# Nanobody design against a putative bacterial tRNA (cytidine(34)-2'-O)-methyltransferase

Target sequence: MERHIVLVEPEIHWNTGNIGRTCLGAGADLHLIKPLGFSLDSSHVKRAGLDYWEKVRLHTWGSFDEFSAKMQNAPDETLLFSKLGARPFWDMPSHMTRLFLVLGAETRGLPQGVLDQYPGNVYHVPITNEIRSLNLSTTAGIVLYESMRGLPPGHAWK

Starting nanobody, numbered sequentially along the chain: QVQLVESGGGLVQAGGSLRLSCAASGNFLGIYLRGWYRQTPGSQRELVATIEYEDDEYAGNTNYVDSVKGRFTISGDNAKNTVYLQMSSLKPEDTAVYYCNLIQFDEDDDDIYAYWGQGTQVTVSS

Folding the sequences together gives this model.
């Protein structure tokens, strides 16, 4: 079972660091699609990831198209998360051998060019009217662990 | 309420230089970063450069898109609440409307607020 978090043009280093720790804890890979709003050499990224950052399976890409060309992510393996999504995240397929969970920038969301490539696979995390959005790292944790609910009974987790 | 005012755009020959300015006014706390974006007709805005804040002051950490590295420099002046984009070795492909932004992040309420300027045109003739 492969799970991949893909952050497209992330803006806030604290969120990326926290998502990195979550990926490591879940056994997932983290992909960053440039441009980033911060430097990866920043001590703030390392501080947000605590002592786990060096262990994160991190991949960086110059564009989403470069990522797709190399990873060969099929449409049925690629789930996009956006307020524009027609389906709630709990309707996602979680039994797949490989899933790419694609999230956008904190203040700009996913680029339209990415959304247009996967029009039937856009999901949202339902929220009440009391807030404008969830933090990106919270959303990433929610959708990553939902994608893993298909694990067989008796899987050895802590 | 935050207001951003860009200035410094214009027409310049290839190889030339321009300096863009973005003055911020209003009541703002918790500034996370400020940046410059650019947009050509038919495209979405793309990142050009950012400068990070620390304790509501410019921290010096900067980031650039690869196409402008070595040619553009983002900097700030805390006393004027202003960020600059020094553009040199300009190319025709740098022609765009340039927008500045300001992102506030309040760790206490975990909310992100983005403010944008109205844009300033930069035209680089061949």
């Amino acid at each position: 079972m492969e799970r991949h978090i893909v952050l497209v043009e992330p803006e806030i280093h604290w969120n990326t660091g926290n998502i990195g720790r979550t990926c490591l804890g879940a056994g997932a890979d983290l992909h960053l699609i440039k441009p980033l709003g911060f430097s990866l050499d920043s001590s703030h990224v390392k501080r947000a990831g605590l002592d786990y950052w060096e262990k994160v399976r991190l991949h960086t890409w110059g564009s989403f198209d470069e990522f797709s060309a190399k990873m060969q992510n099929a449409p049925d393996e690629t789930l996009l998360f956006s307020k524009l999504g027609a389906r709630p995240f709990w309707d996602m397929p979680s039994h797949m051998t490989r899933l790419f969970l694609v999230l956008g920038a904190e203040t700009r969301g996913l680029p339209q060019g990415v959304l247009d490539q996967y029009p039937g696979n856009v999901y949202h995390v339902p929220i009440t009217n009391e807030i404008r959005s969830l933090n990106l790292s919270t959303t990433a944790g929610i959708v990553l662990y939902e994608s893993m609910r298909g694990l067989p009974p008796g899987h050895a987790w802590k | 309420q935050v207001q951003l005012v860009e200035s410094g755009g214009g027409l310049v020959q290839a190889g030339g230089s321009l300096r863009l300015s973005c003055a911020a006014s209003g009541n703002f706390l918790g500034i996370y970063l400020r940046g410059w974006y650019r947009q050509t007709p038919g495209s979405q805005r793309e990142l050009v450069a950012t400068i990070e804040y620390e304790d509501d002051e410019y921290a010096g950490n900067t980031n650039y898109v690869d196409s402008v590295k070595g040619r553009f420099t983002i900097s700030g002046d805390n006393a004027k609440n202003t960020v600059y984009l020094q553009m040199s070795s300009l190319k025709p492909e740098d022609t765009a409307v340039y927008y500045c932004n300001l992102i506030q992040f309040d760790e206490d309420d975990d909310d992100i607020y983005a403010y944008w300027g109205q844009g300033t045109q930069v035209t680089v003739s061949s």

All structures and binding outcomes here were computed rather than measured.

## 1. T50->D + D110->S + Y113->I

In the starting binder, the first baseline, T50 in CDR2 hydrogen-bonded to the backbone of target G37. In CDR3, D110 had no stable partner and Y113 rested against target R132.

This mutant was predicted to bind much more weakly and was dropped. No reliable bound structure emerged. A charge at position 50 may have suited the target backbone poorly, but no single replacement could be blamed.

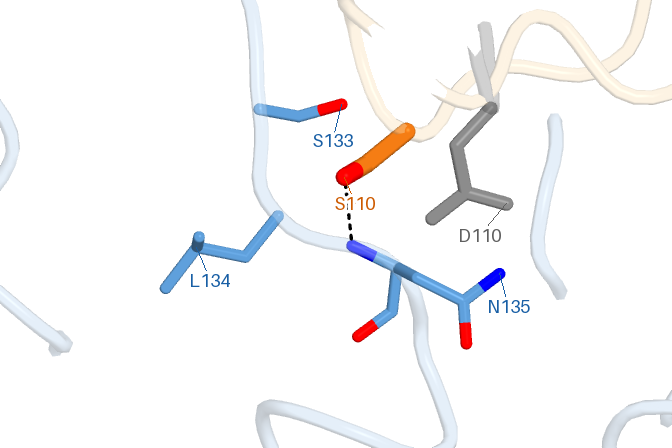
D110->S near target S133, L134 and N135, with the old side chain in gray, the new one in orange and target residues in blue. These views use one predicted model apiece and draw its polar contacts as dashes; the text counts only contacts that most of the models share.

## 2. D110->G

Binder D110, the CDR3 aspartate without a stable partner, was replaced alone.

The change was predicted to boost binding and became the baseline. The backbone of G110 hydrogen-bonded to target N135, probably because glycine let the loop approach more closely. Elsewhere, binder I31 met target H44, L33 met target I12, and E54 formed a salt bridge with target R47. Binder Y32 gave up its contacts with I12 and H13.

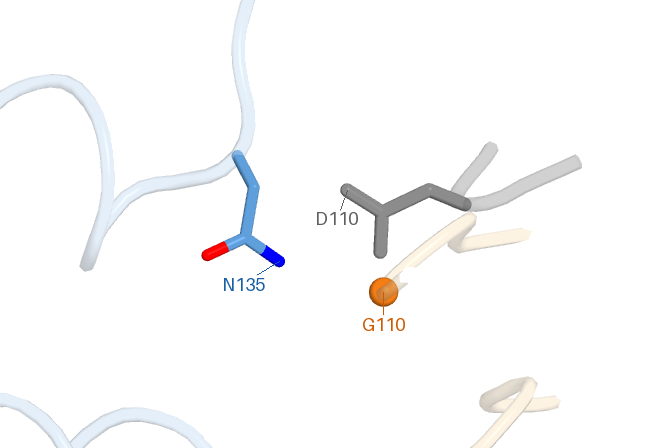
D110->G beside target N135.

## 3. F105->Y

Binder F105, in CDR3, lay against the hydrophobic side chains of target I12 and W14.

Tyrosine was predicted to impair binding, so F105 stayed. Y105 kept W14 but lost I12, and binder L33 also parted from I12. The added hydroxyl may have made the ring too long for this spot.

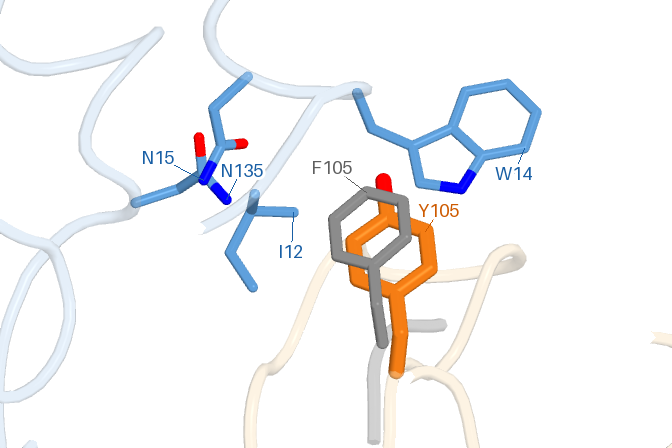
F105->Y among target I12, W14, N15 and N135.

## 4. I31->L + G110->A + I112->L

Binder I31 in CDR1 touched target H44. In CDR3, G110 made its backbone hydrogen bond to target N135, and I112 leaned on target E106.

The mutant was predicted to bind more weakly and was set aside. L31 additionally reached target H13 and W14, and L112 reached I12. However, A110 only grazed N135, binder L33 lost I12, and F105 lost W14. Alanine's methyl group may have hindered the loop's approach, although its effect was not isolated.

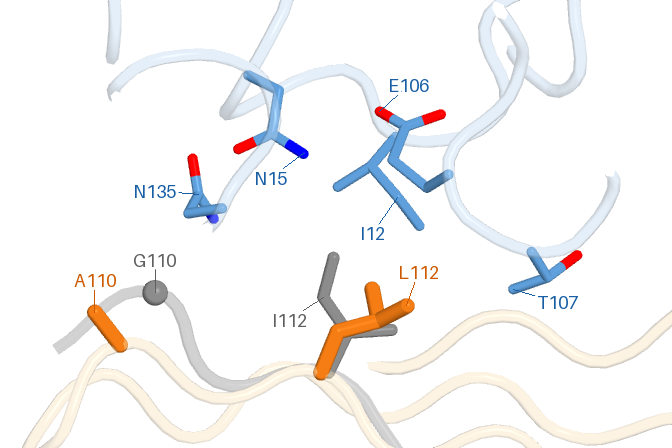
I112->L and G110->A near target I12, N15, E106, T107 and N135.

## 5. F105->H

Histidine, a smaller and more polar ring, replaced binder F105 where it contacted target I12 and W14.

Predicted binding was about the same, and the baseline stood. H105 left I12 and only brushed W14. Close packing here therefore seemed dispensable, which suggested that tyrosine's problem was more its size than a lost contact.

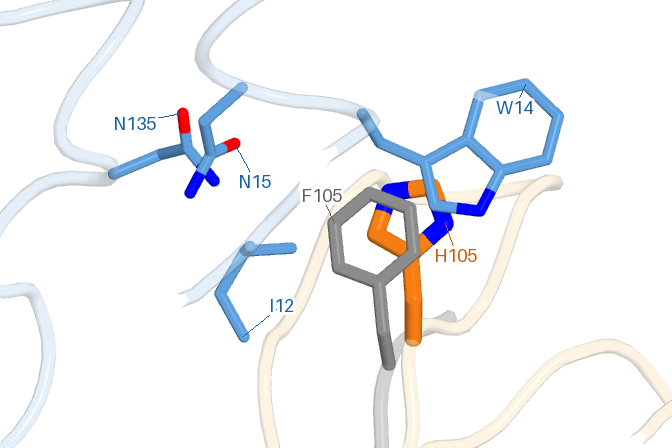
F105->H among target I12, W14, N15 and N135.

## 6. I112->V

Binder I112, which rested on target E106, was shortened by one carbon.

This was predicted to leave binding essentially unchanged and was not adopted. V112 still touched E106, so a smaller branched side chain apparently sufficed. Binder L33 and I103 lost target I12, and the salt bridge from E54 to target R47 disappeared, all at no evident net cost.

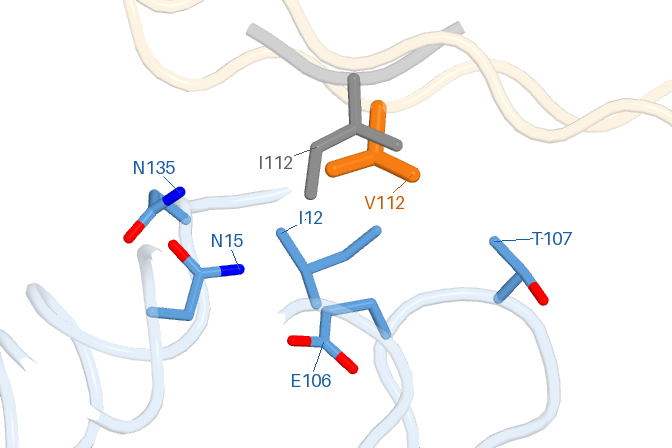
I112->V near target I12, N15, E106, T107 and N135.

## 7. E54->S

Binder E54 in CDR2 engaged a target helix, packing against and hydrogen-bonding to H44 while pairing with the positive charge of R47.

Serine was predicted to diminish binding sharply, and E54 was retained. The mutant could not be placed on the target with confidence. Serine probably lacked the reach and charge to engage this helix. The salt bridge alone was an unlikely explanation, since mutant 6 had lost it without harm.

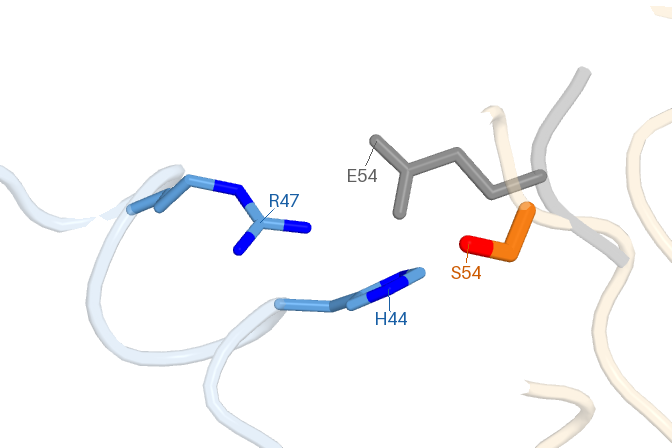
E54->S beside target H44 and R47.

## 8. F105->R

A long, positively charged arginine took the place of binder F105 against target I12 and W14.

Weaker binding was predicted, and the baseline was kept. R105 found no lasting partner. Binder Y32 picked up W14, but I31 lost target H44, I103 lost I12, and G110 lost its hydrogen bond to N135. Arginine's length and charge probably suited this hydrophobic patch poorly and unsettled the neighboring loop.

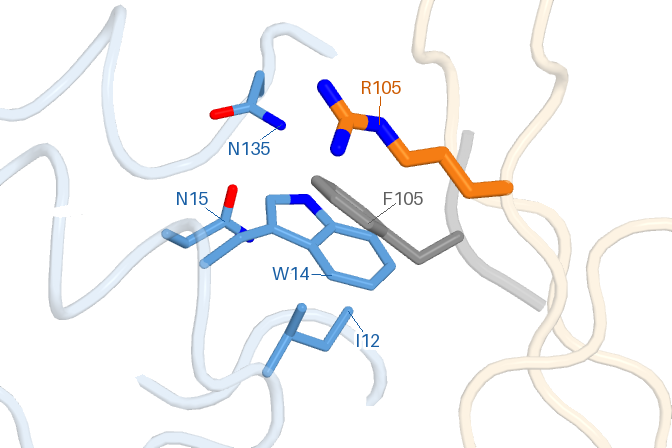
F105->R among target I12, W14, N15 and N135.

## 9. Y113->D

Binder Y113 in CDR3 had touched target R132 in the starting design but had no consistent contact in the current baseline.

Aspartate was predicted to improve binding and joined G110 in the new baseline. D113 made no consistent contact either, so the contacts did not explain the gain. Longer-range attraction to the positive R132 was one possibility.

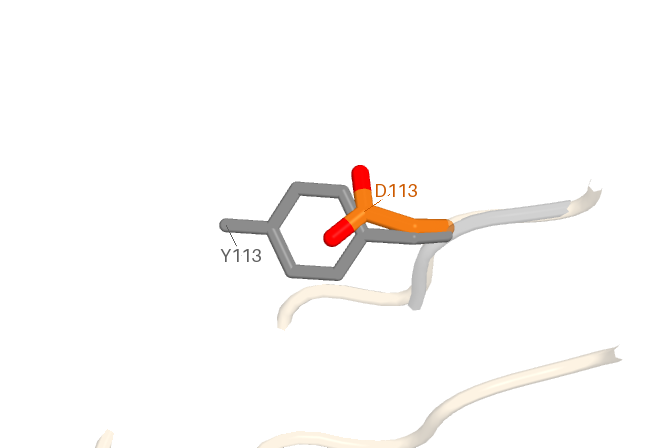
Y113->D, with no target residue close enough to be drawn.

## 10. I31->Y + E52->H + F105->Y

In this baseline, binder I31 touched target W14 and H44, and F105 touched I12 and W14. Binder E52 in CDR2 hydrogen-bonded to target S42 and the backbone of S39.

Together, the replacements were predicted to impair binding, and none was kept. Y31 held only W14, and H52 traded the serine hydrogen bonds for packing against target F38. Y105 kept both partners and hydrogen-bonded to W14. Binder D113 gained a salt bridge to target R132, while I103 lost I12 and G110 lost its bond to N135. The lost hydrogen bonds may have mattered, but tyrosine at 105 had already been unfavorable alone.

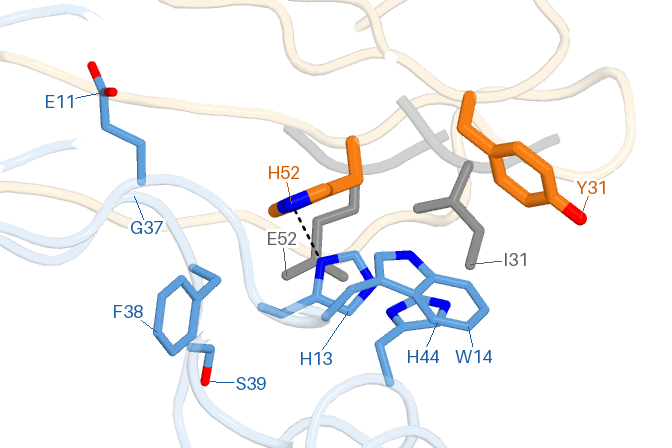
E52->H and I31->Y near target E11, H13, W14, G37, F38, S39 and H44.

## 11. L33->Q

Binder L33 in CDR1 sat against target I12 and H13.

With glutamine, the binder was predicted to bind more weakly, so leucine remained. Q33 hydrogen-bonded to the backbones of target E11 and G37 instead. Meanwhile, binder I31 lost target H44, T50 stopped packing against G37, and E52 lost its bond to S39. The new polar contacts apparently did not repay the loss of nonpolar packing and the disturbance nearby.

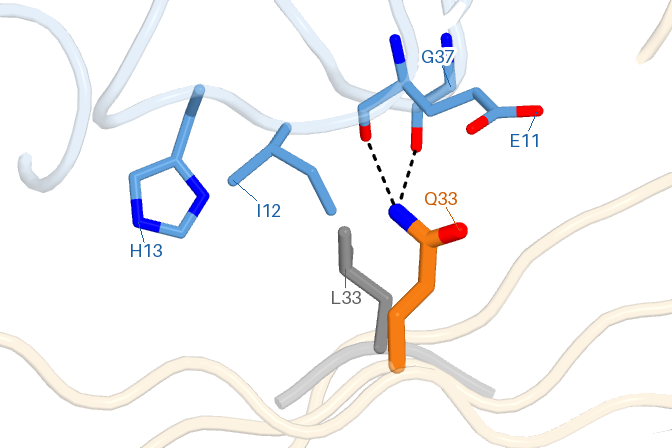
L33->Q among target E11, I12, H13 and G37.

## 12. F105->Y

Tyrosine was tried alone on the baseline containing D113, where binder F105 still contacted target I12 and W14.

It was predicted to diminish binding and was discarded. Y105 had no stable contact, binder I31 lost target W14 and H44, and E54 lost its salt bridge to R47. D113 paired with target R132, but this did not compensate. The longer ring may have shifted the binder's position.

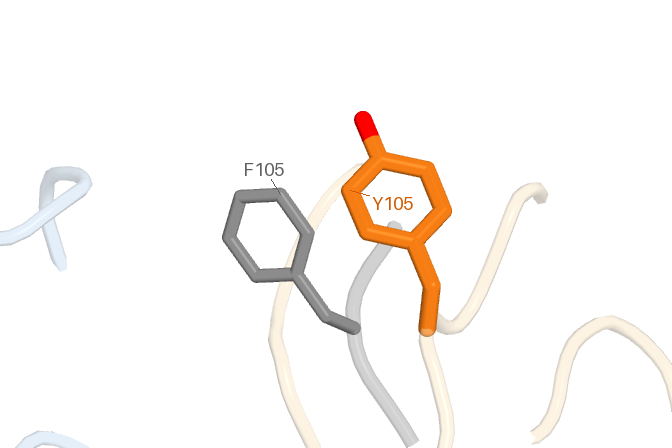
F105->Y, with the old binder laid onto the new pose and no target residue close enough to be drawn.

## 13. D55->N + Y58->F + I112->V

Binder D55 and Y58 in CDR2 had no regular contact with the target. Binder I112 now touched both target I12 and E106.

This mutant was predicted to bind more tightly, and all three replacements entered the baseline. N55 and F58 still had no regular partners, and V112 kept both of its own. Binder L33 gained target F38 and D113 formed a salt bridge with R132, while framework Y37 stopped packing against target R108. Valine alone had been neutral on an earlier baseline, so the CDR2 changes may have helped indirectly, but the credit could not be assigned.

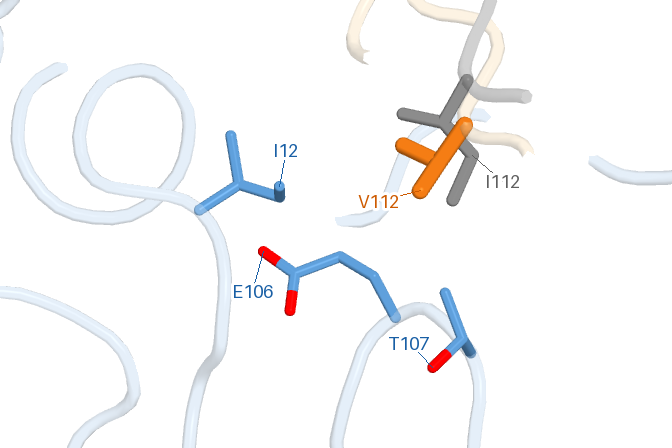
I112->V beside target I12, E106 and T107.

## 14. G30->N + F105->Y + D109->T

Neither binder G30 in CDR1 nor D109 in CDR3 had a steady partner, while F105 lay against target I12 and W14.

The combination was predicted to impair binding severely and was rejected. N30 and T109 found no partners, and Y105 kept only W14. CDR1 contacts were rearranged: binder Y32 regained its starting interactions with target I12 and H13, while I31 lost W14 and H44 and L33 lost H13. Either the tyrosine or the loss of a flexible glycine could have contributed.

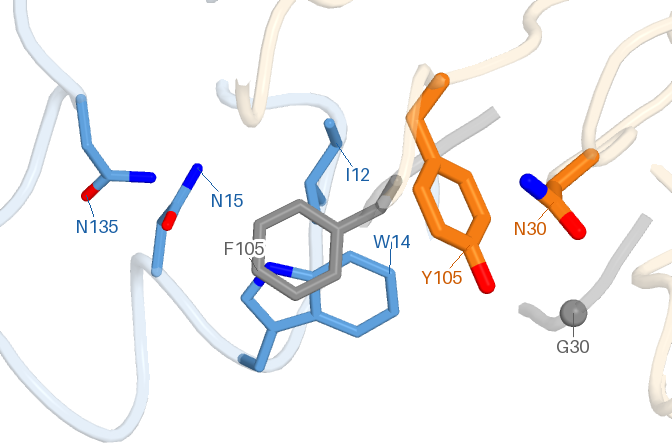
F105->Y and G30->N, shown with target I12, W14, N15 and N135.

## 15. F105->Y

On the same baseline, only binder F105 was replaced, at its contact with target I12 and W14.

Much weaker binding was predicted, and the baseline was unchanged. Y105 touched only W14, binder L33 lost target F38, and E52 lost its bond to the S39 backbone. Tyrosine alone could thus have accounted for the decline in mutant 14. Its contacts varied between mutants, so poor accommodation of the hydroxyl remained an inference.

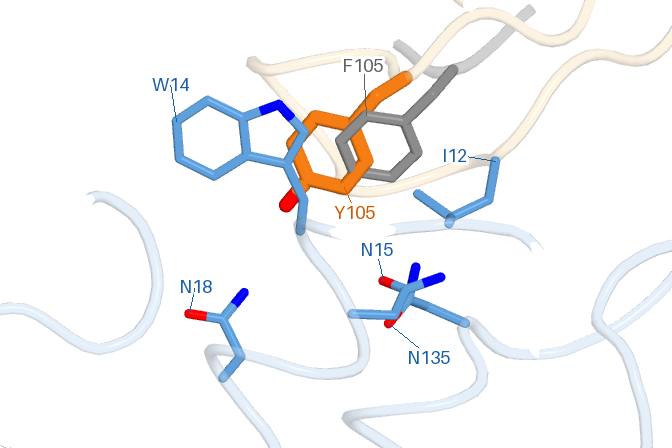
F105->Y among target I12, W14, N15, N18 and N135.

## The best design and what the predictions favored

Mutant 13 was the best overall, carrying D55->N + Y58->F + D110->G + I112->V + Y113->D. It was predicted to bind far more tightly than the starting nanobody, with moderate confidence in the modelled interface.

Final sequence: QVQLVESGGGLVQAGGSLRLSCAASGNFLGIYLRGWYRQTPGSQRELVATIEYENDEFAGNTNYVDSVKGRFTISGDNAKNTVYLQMSSLKPEDTAVYYCNLIQFDEDDGDVDAYWGQGTQVTVSS

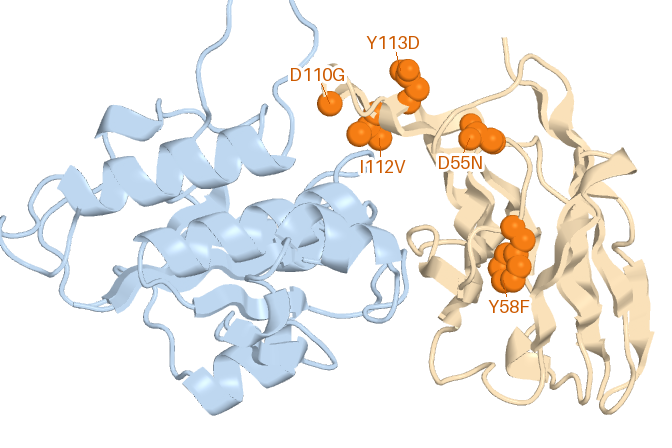
The whole final complex, with the target in pale blue, the binder in pale orange and side chains that differ from the start as orange spheres.

Around target I12, H13 and W14, the predictions favored nonpolar side chains of moderate size: binder I31, L33, F105 and valine or isoleucine at 112. Position 105 tolerated histidine, but the longer tyrosine and arginine were the clearest choices to avoid. Glutamine at 33 was also unfavorable despite its new hydrogen bonds.

Along the target loop from L36 to S42, the final model relied on hydrogen bonds from binder T50, E52 and framework N63, with L47 and V65 covering target P35. These looked worth preserving, although T50 and E52 were only replaced in combinations and the others were untested. Glutamate at binder position 54 was strongly preferred to serine, even though it was not among the final model's contacts.

Near target N135 and R132, the predictions favored glycine at binder position 110, whose backbone reached N135, and aspartate at 113, which could pair with R132. Each was predicted to improve binding on its own, whereas new contacts gained while established ones were lost were no reliable sign of a better design.